Side-chain changes in a minibinder for a ubiquinol-cytochrome c chaperone domain

The starting design was a 70-residue minibinder with three helices, set against a mostly helical face of a ubiquinol-cytochrome c chaperone domain-containing protein from Alphaproteobacteria. Nothing was measured in a lab: all structures and effects came from a computational model.

Target sequence: MSKYIKQINTQEEILYNNILLLSRNKLFYTKFDLIDTFQNRILLIFIHISFIFIKIKQDNKDQMYKIFYQKMFDLIFNNIESNMREIGYGDSVINKNMRFLTKIFYNILLNCEKYKEMKVTAKNIFFNKYLEQNNIKNINNNKGIIEYFNEYVAFCFDLGSDSVLKGELKFNYK

Starting binder: LKEIIKEFKDLLQSFRKSSSPTMPDKLFERFRKIYERFARKKGLKITYKGLRRFFLKRYLLREGSKDEDE

The two are predicted to dock like this:
Amino acid sequence: MSKYIKQINTQEEILYNNILLLSRNKLFYTKFDLIDTFQNRILLIFIHISFIFIKIKQDNKDQMYKIFYQKMFDLIFNNIESNMREIGYGDSVINKNMRFLTKIFYNILLNCEKYKEMKVTAKNIFFNKYLEQNNIKNINNNKGIIEYFNEYVAFCFDLGSDSVLKGELKFNYK
Amino acid sequence: LKEIIKEFKDLLQSFRKSSSPTMPDKLFERFRKIYERFARKKGLKITYKGLRRFFLKRYLLREGSKDEDE
């Protein structure tokens, strides 16, 4: 007999859903010229969650935060894997993608640690590396994306630790 | 286990201090091989989920904090 898990929005699920809402902002595709792809959607999630992890690490909070963020991070990858299975991907393709996304996450997280110290040219290299843009427009400077994440990083720096544990992300880009 | 976890933390710290904005495949493979040694010693299945949890746990540790898996 299958055991049903009652669908209760845990604090981890609340935070995950708010990260999804931020990452699905249509501005990325309509104003910032990103191509709306499965990979770009995932990597935007990775960038948004990385700044949360960096904030929590800086606050040196107890082990309860670590368990919270491991669970929330597992939700991200479980959802990605589930979507691939629903499309019909086999285990070999899914495993190759999980390896790729694991490597990319490490890169994004560790680069996000350096983000505030990056000059605009380094920020451009970072976003060009990971986020595919519409080449037809020949836009090379990522100005909108850089402005967005500059504001988001400042917002994350000012977050209260208790707000993060409640899953509250009330970031509103102009 | 202490030695394996220390090796992972040292490699992570080395990359953090690097000026490089990207992780080469060789460096990622070093992280993965360290995790694999940890998993084998603990009798755990080697998976990318396990690698991600292993990495994130060490990433989130406060410097000087005791790693509970040691």
């Amino acid at each position: 007999m299958s055991k049903y898990i009652k669908q209760i929005n845990t604090q981890e699920e609340i935070l995950y859903n708010n990260i999804l809402l931020l990452s699905r902002n249509k501005l990325f595709y309509t104003k910032f010229d990103l191509i709306d792809t499965f990979q770009n959607r995932i990597l935007l999630i990775f960038i948004h969650i990385s700044f949360i992890f960096i904030k929590i690490k800086q606050d040196n909070k107890d082990q309860m935060y670590k368990i919270f963020y491991q669970k929330m991070f597992d939700l991200i990858f479980n959802n990605i894997e589930s979507n691939m299975r629903e499309i019909g991907y086999g285990d070999s393709v899914i495993n190759k993608n999980m390896r790729f996304l694991t490597k990319i996450f490490y890169n994004i997280l560790l680069n996000c640690e350096k983000y505030k110290e990056m000059k605009v040219t380094a920020k451009n290299i970072f976003f060009n590396k990971y986020l595919e843009q519409n080449n037809i427009k020949n836009i090379n400077n990522n100005k909108g994306i850089i402005e967005y994440f500059n504001e988001y990083v400042a917002f994350c720096f000012d977050l209260g630790s208790d707000s993060v544990l409640k899953g509250e992300l009330k970031f509103n880009y102009k | 286990l202490k030695e394996i976890i220390k090796e992972f933390k040292d490699l992570l710290q080395s990359f953090r201090k690097s000026s490089s904005p990207t992780m080469p495949d060789k460096l990622f493979e070093r992280f993965r091989k360290i995790y694999e040694r940890f998993a084998r010693k603990k009798g755990l299945k080697i998976t990318y989920k396990g690698l991600r949890r292993f990495f994130l746990k060490r990433y989130l540790l406060r410097e000087g904090s005791k790693d509970e898996d040691e």

The binder's third helix supplied much of the interface. Its R52 and L56 lay against target F73, while Y59 reached target L109 and L110. Around them, binder R16, D25 and R53 formed salt bridges with target E113, K103 and D74, respectively. Each variant was compared with its parent, the best design up to that point.

The first variant combined P21→N, F55→M and S65→E, and predicted binding was about the same. Binder N21 kept the backbone hydrogen bond to target N111, and M55 took over the contact with target Y106. E65 added a salt bridge to target K66, but binder M23 and F28 lost their hold on target Y106, possibly offsetting it.

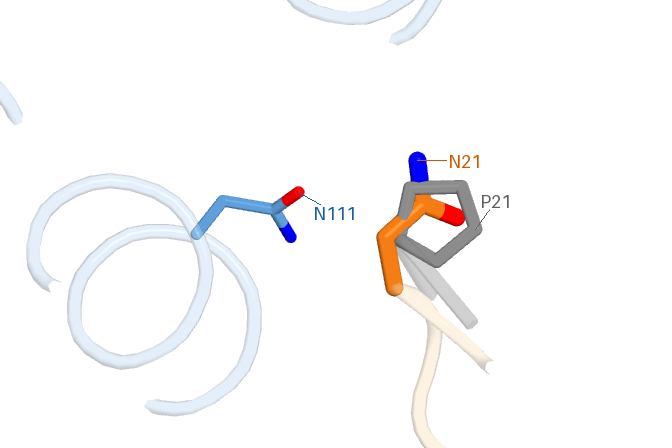
P21→N beside target N111, with the old side chain in gray, the new one in orange and target residues in blue. Throughout, dashed lines are the polar contacts of just the one model drawn; a bond that most other predictions lack is treated as absent in the text.

With L51→M, F55→Y and R62→Q, the design was predicted to bind worse. In the parent, L51 and F55 met target Y106, and R62 rested against target N60. The model could not place this variant reliably, so its contacts offered no explanation.

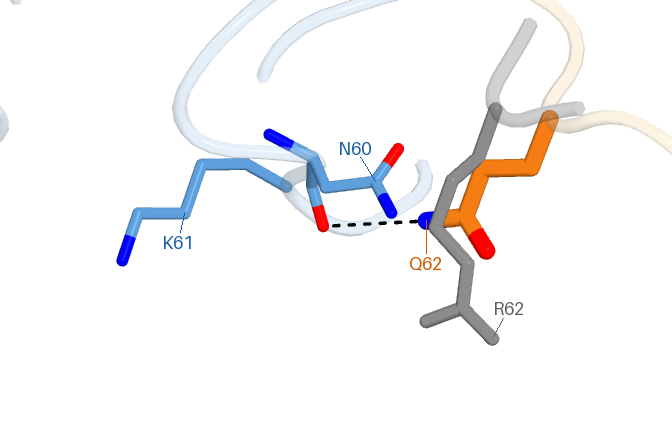
R62→Q with target N60 and K61.

Pairing Y59→F with S65→E left the prediction essentially unchanged. Without its hydroxyl, the binder's ring lost a hydrogen bond to target E113 but still lay against target L109 and L110, suggesting that the hydroxyl was dispensable. Binder E65 again paired with target K66.

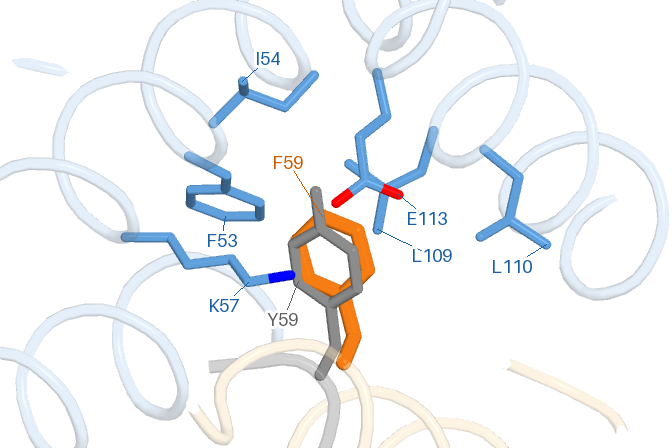
Y59→F among target F53, I54, K57, L109, L110 and E113.

Y59→M and L61→R had a negative predicted effect. They replaced a well-seated aromatic ring and a leucine that only grazed the target. Losing the ring may have mattered, but the modelled arrangement was too uncertain to tell.

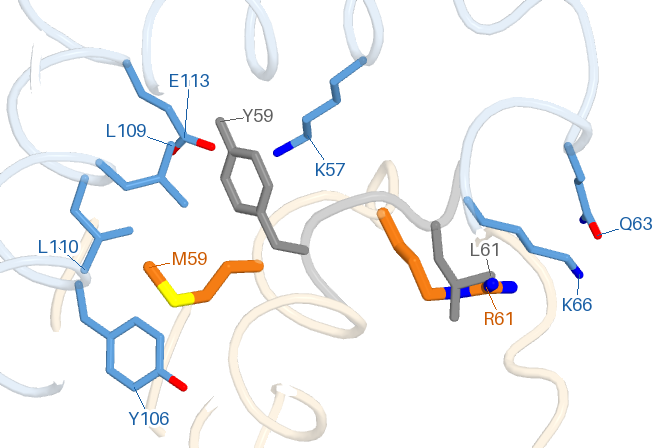
Y59→M and L61→R with target residues including K57, K66, L109 and L110.

The variant carrying P21→N, P24→D and Y59→F was predicted to bind better and became the parent. Binder F59 nestled against target I54, L109 and L110, and binder T22 gained a hydrogen bond to target K129. D24, the only substitution not tried before, brushed target K103. Charge attraction may have helped there, though it was not tested alone.

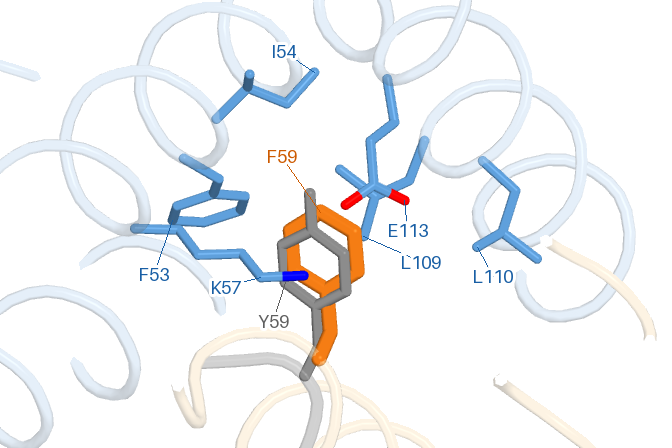
Y59→F with target residues including I54, L109, L110 and E113.

Next came Y48→D and F55→M, which made binding more likely, by the model, and were both carried forward. Binder Y48 had leaned on target N95 and R99, whereas aspartate offered that arginine an opposite charge and formed a salt bridge. M55 stayed on target Y106. The bridge is a plausible source of the gain, but the methionine may have contributed.

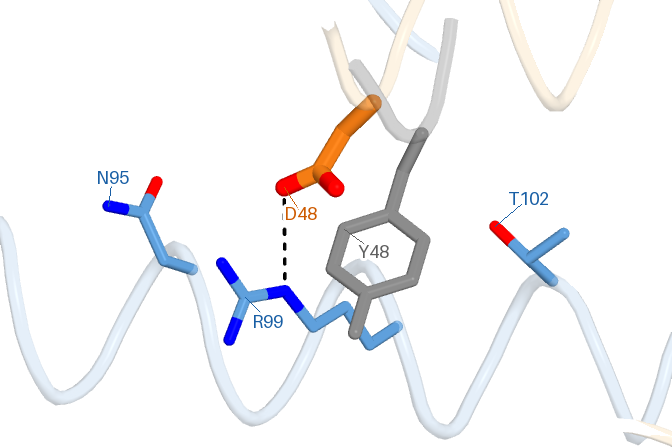
Y48→D near target N95, R99 and T102.

R32→Y, M55→L and L56→M together were predicted to weaken binding. Binder Y32 removed a positive charge near target R99, and L55 and M56 both remained against target aromatic rings. Farther away, binder N21 lost its backbone hydrogen bond to target N111 and neighboring loop contacts loosened, which may have outweighed any relief from repulsion.

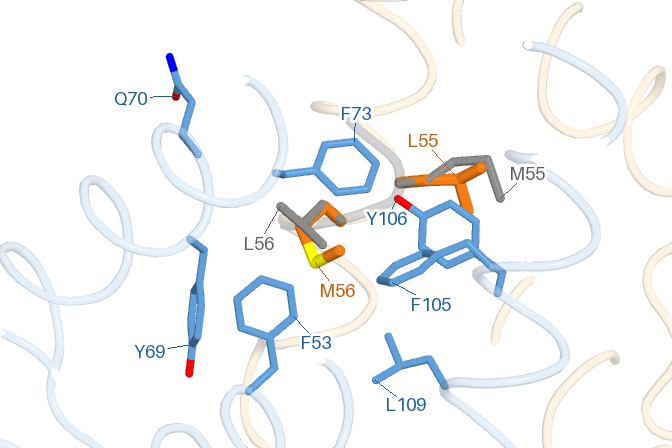
L56→M and M55→L with target residues including F53, F73, F105 and Y106.

A variant with F28→Q, R52→S and R53→N was predicted to bind far worse. The binder's long R52 had stretched across target F73, F77 and T102, and of these serine reached only F73. N53 gave up the salt bridge to target D74, while Q28 no longer covered target T102. New hydrogen bonds to target Q70 apparently could not make up for what the larger side chains had provided.

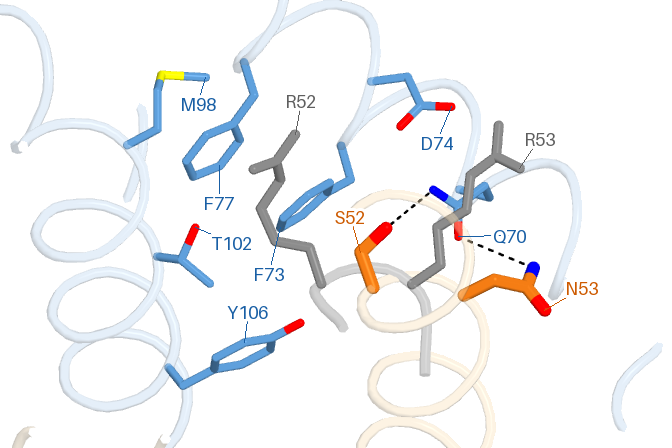
R52→S and R53→N with target residues including Q70, F73, D74 and F77.

For R16→E, R62→N and binder K66→M, the predicted effect was strongly negative. Binder position 16 went from a salt bridge with target E113 to placing one acid beside another. The other two positions had made only glancing contact, so the charge reversal is the likeliest cause.

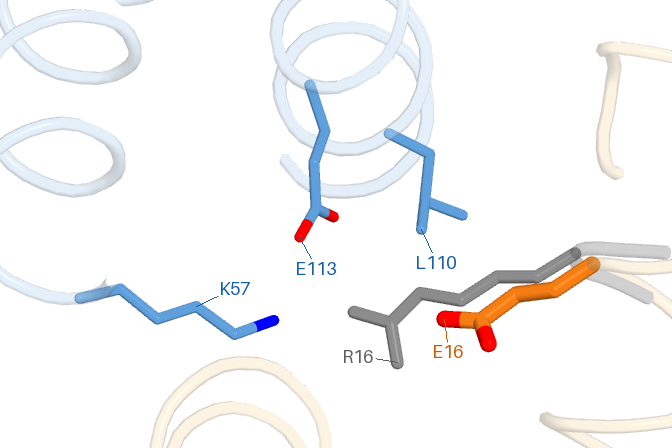
R16→E beside target K57, L110 and E113.

M23→I with S65→E was predicted to bind more tightly, and this variant became the parent. Binder I23 kept the backbone hydrogen bond to target N107, while its branched side chain met target L110 in place of Y106. E65 bridged to target K66. That bridge had appeared in earlier variants without a net gain, which hints at a role for the isoleucine or the combination.

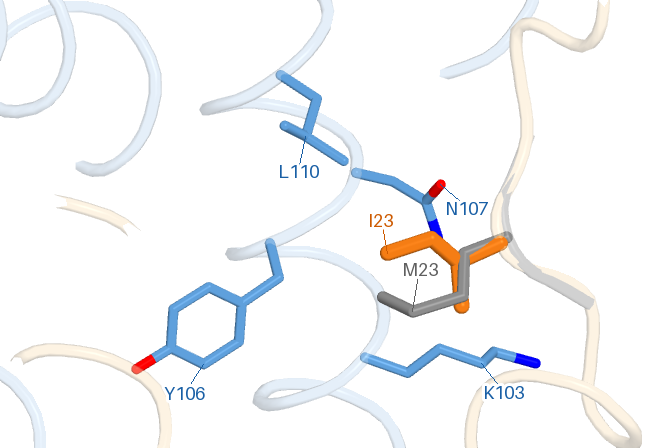
M23→I among target K103, Y106, N107 and L110.

Introducing S20→A, D48→F and F59→H made the design much less likely to bind, by the model. Binder F48 could not keep the salt bridge to target R99. H59 had the same neighbors as phenylalanine but put a more polar ring against target L109 and L110. Either change could have been costly, while A20 remained at the margin.

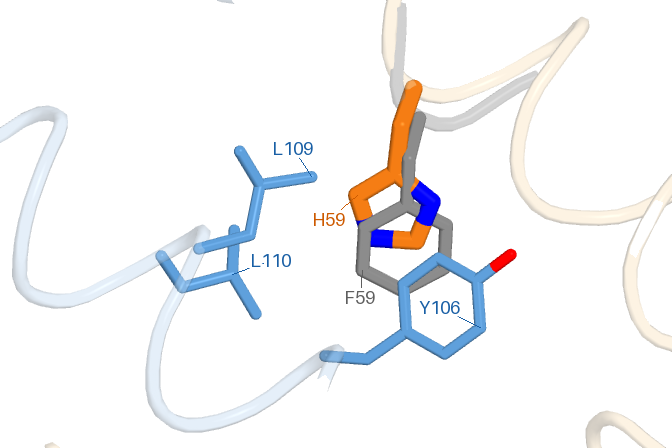
F59→H against target Y106, L109 and L110.

The double substitution L60→P and R62→P was predicted to bind far more weakly. Binder position 60 lost target F53 and Y69, and position 62 lost its hydrogen bond to the backbone of target N60. Proline also lacks the amide hydrogen that a helix uses, so it may have unsettled the end of the third helix.

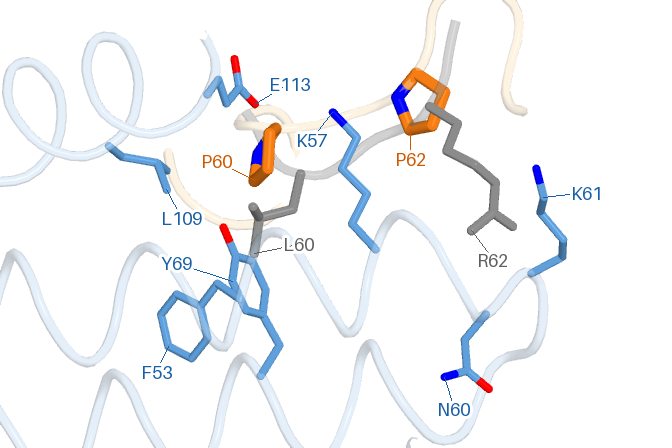
L60→P and R62→P with target residues including F53, N60, Y69 and L109.

Predicted binding for R16→T, S20→D and F59→S was much worse. Binder T16 lost the salt bridge to target E113, and D20 found no steady partner. S59 kept a backbone hydrogen bond to target K57 but left the ring's hydrophobic site unfilled. The binder shifted on the target, as might follow from losing anchors on separate helices.

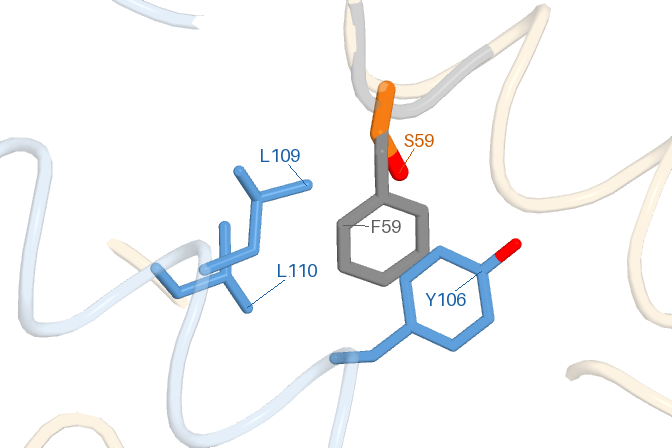
F59→S with target Y106, L109 and L110.

K49→Y plus R62→D had a large negative predicted effect. Although binder Y49 gained a hydrogen bond to target D74, D62 lost the arginine's contacts with target K57, N60 and K61. An acid might seem suited to those lysines, but the arginine's reach may have counted for more than its charge.

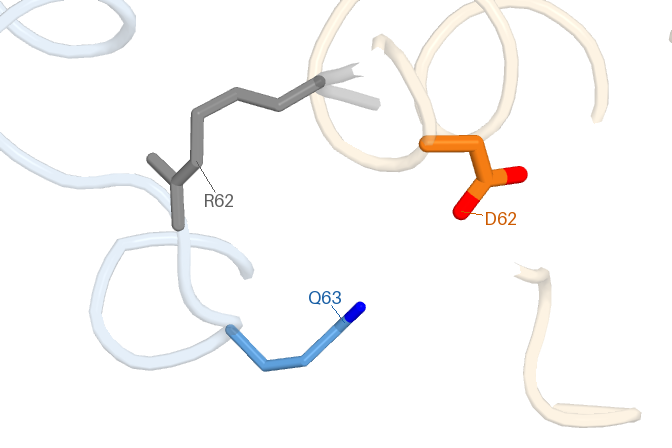
R62→D near target Q63, with the old binder laid onto the new pose.

Combining D25→W, F28→Y and R53→Q made no real difference to predicted binding, so the parent stayed. Binder W25 traded a salt bridge with target K103 for packing against target F100 and K103, and Q53 held target D74 through a hydrogen bond. Binder K49 picked up a salt bridge to that same aspartate, so gains and losses may have balanced.

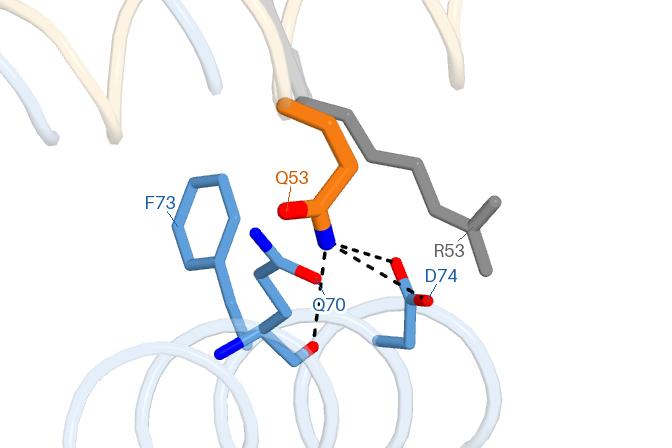
R53→Q beside target Q70, F73 and D74.

With F28→M and F59→D, the model rated binding far less likely. Binder D59 lost the ring's contacts with target Y106, L109 and L110 and brought a negative charge close to target E113, probably a poor match on both grounds. Binder M28 also slipped away from target T102.

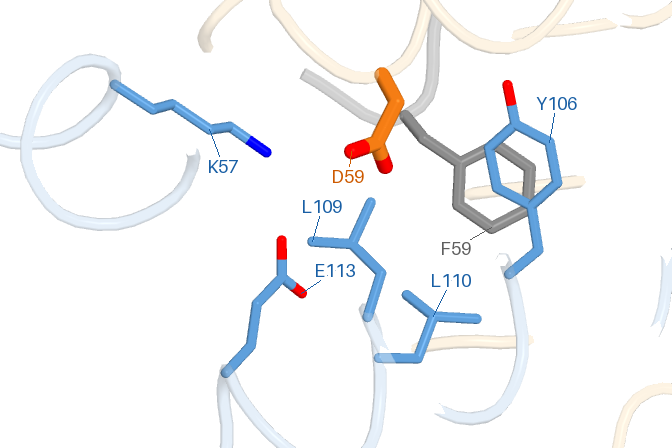
F59→D among target K57, Y106, L109, L110 and E113.

F15→I, R53→H and L61→A had a positive predicted effect and were kept. Binder H53 lay against target Q70 and D74, replacing the salt bridge with a hydrogen bond, and A61 gained a backbone hydrogen bond to target K57. I15 largely withdrew from target L110, while binder R16 and N21 made new contacts with target K114. The gain could not be assigned to any one substitution.

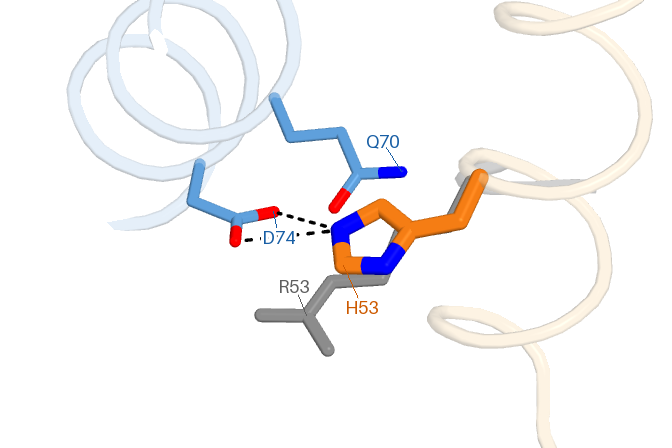
R53→H with target Q70 and D74.

That variant was the best overall, with a confidently modelled interface, and it was predicted to bind far better than the start. It carried F15→I, P21→N, M23→I, P24→D, Y48→D, R53→H, F55→M, Y59→F, L61→A and S65→E.

Final binder: LKEIIKEFKDLLQSIRKSSSNTIDDKLFERFRKIYERFARKKGLKITDKGLRHFMLKRFLAREGEKDEDE

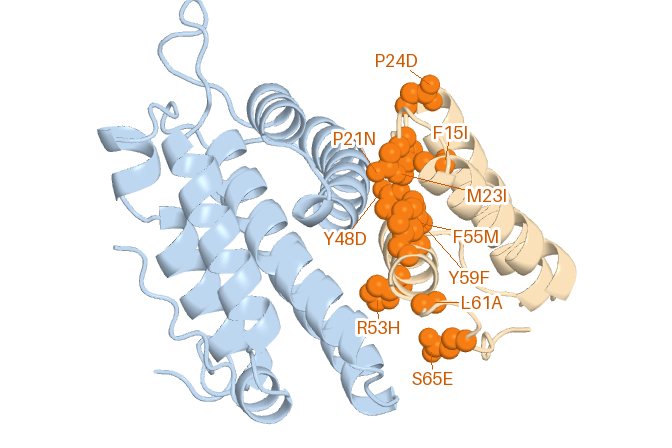
The final complex, with the target in pale blue, the binder in pale orange and side chains that differ from the start as orange spheres.

Because substitutions always came in groups, the lessons for single positions are inferences. The predictions favor a third helix that covers the target's aromatic and leucine side chains: a long R52 across target F73 and F77, M55 on target Y106, leucines at 56 and 60 around target Y69, and phenylalanine at 59 against target L109 and L110. A hydrophobic I23 in the binder's loop extends that cover.

Around this core, they favor complementary charges, with binder R16 facing target E113, D48 facing target R99 and, less certainly, E65 facing target K66. Binder position 53 appears to need a polar side chain that reaches target D74, and position 62 fared best as arginine. The predictions argue against small or polar residues at binder position 59, a short side chain at 52, acids at 16 or 62, and prolines around the end of the third helix.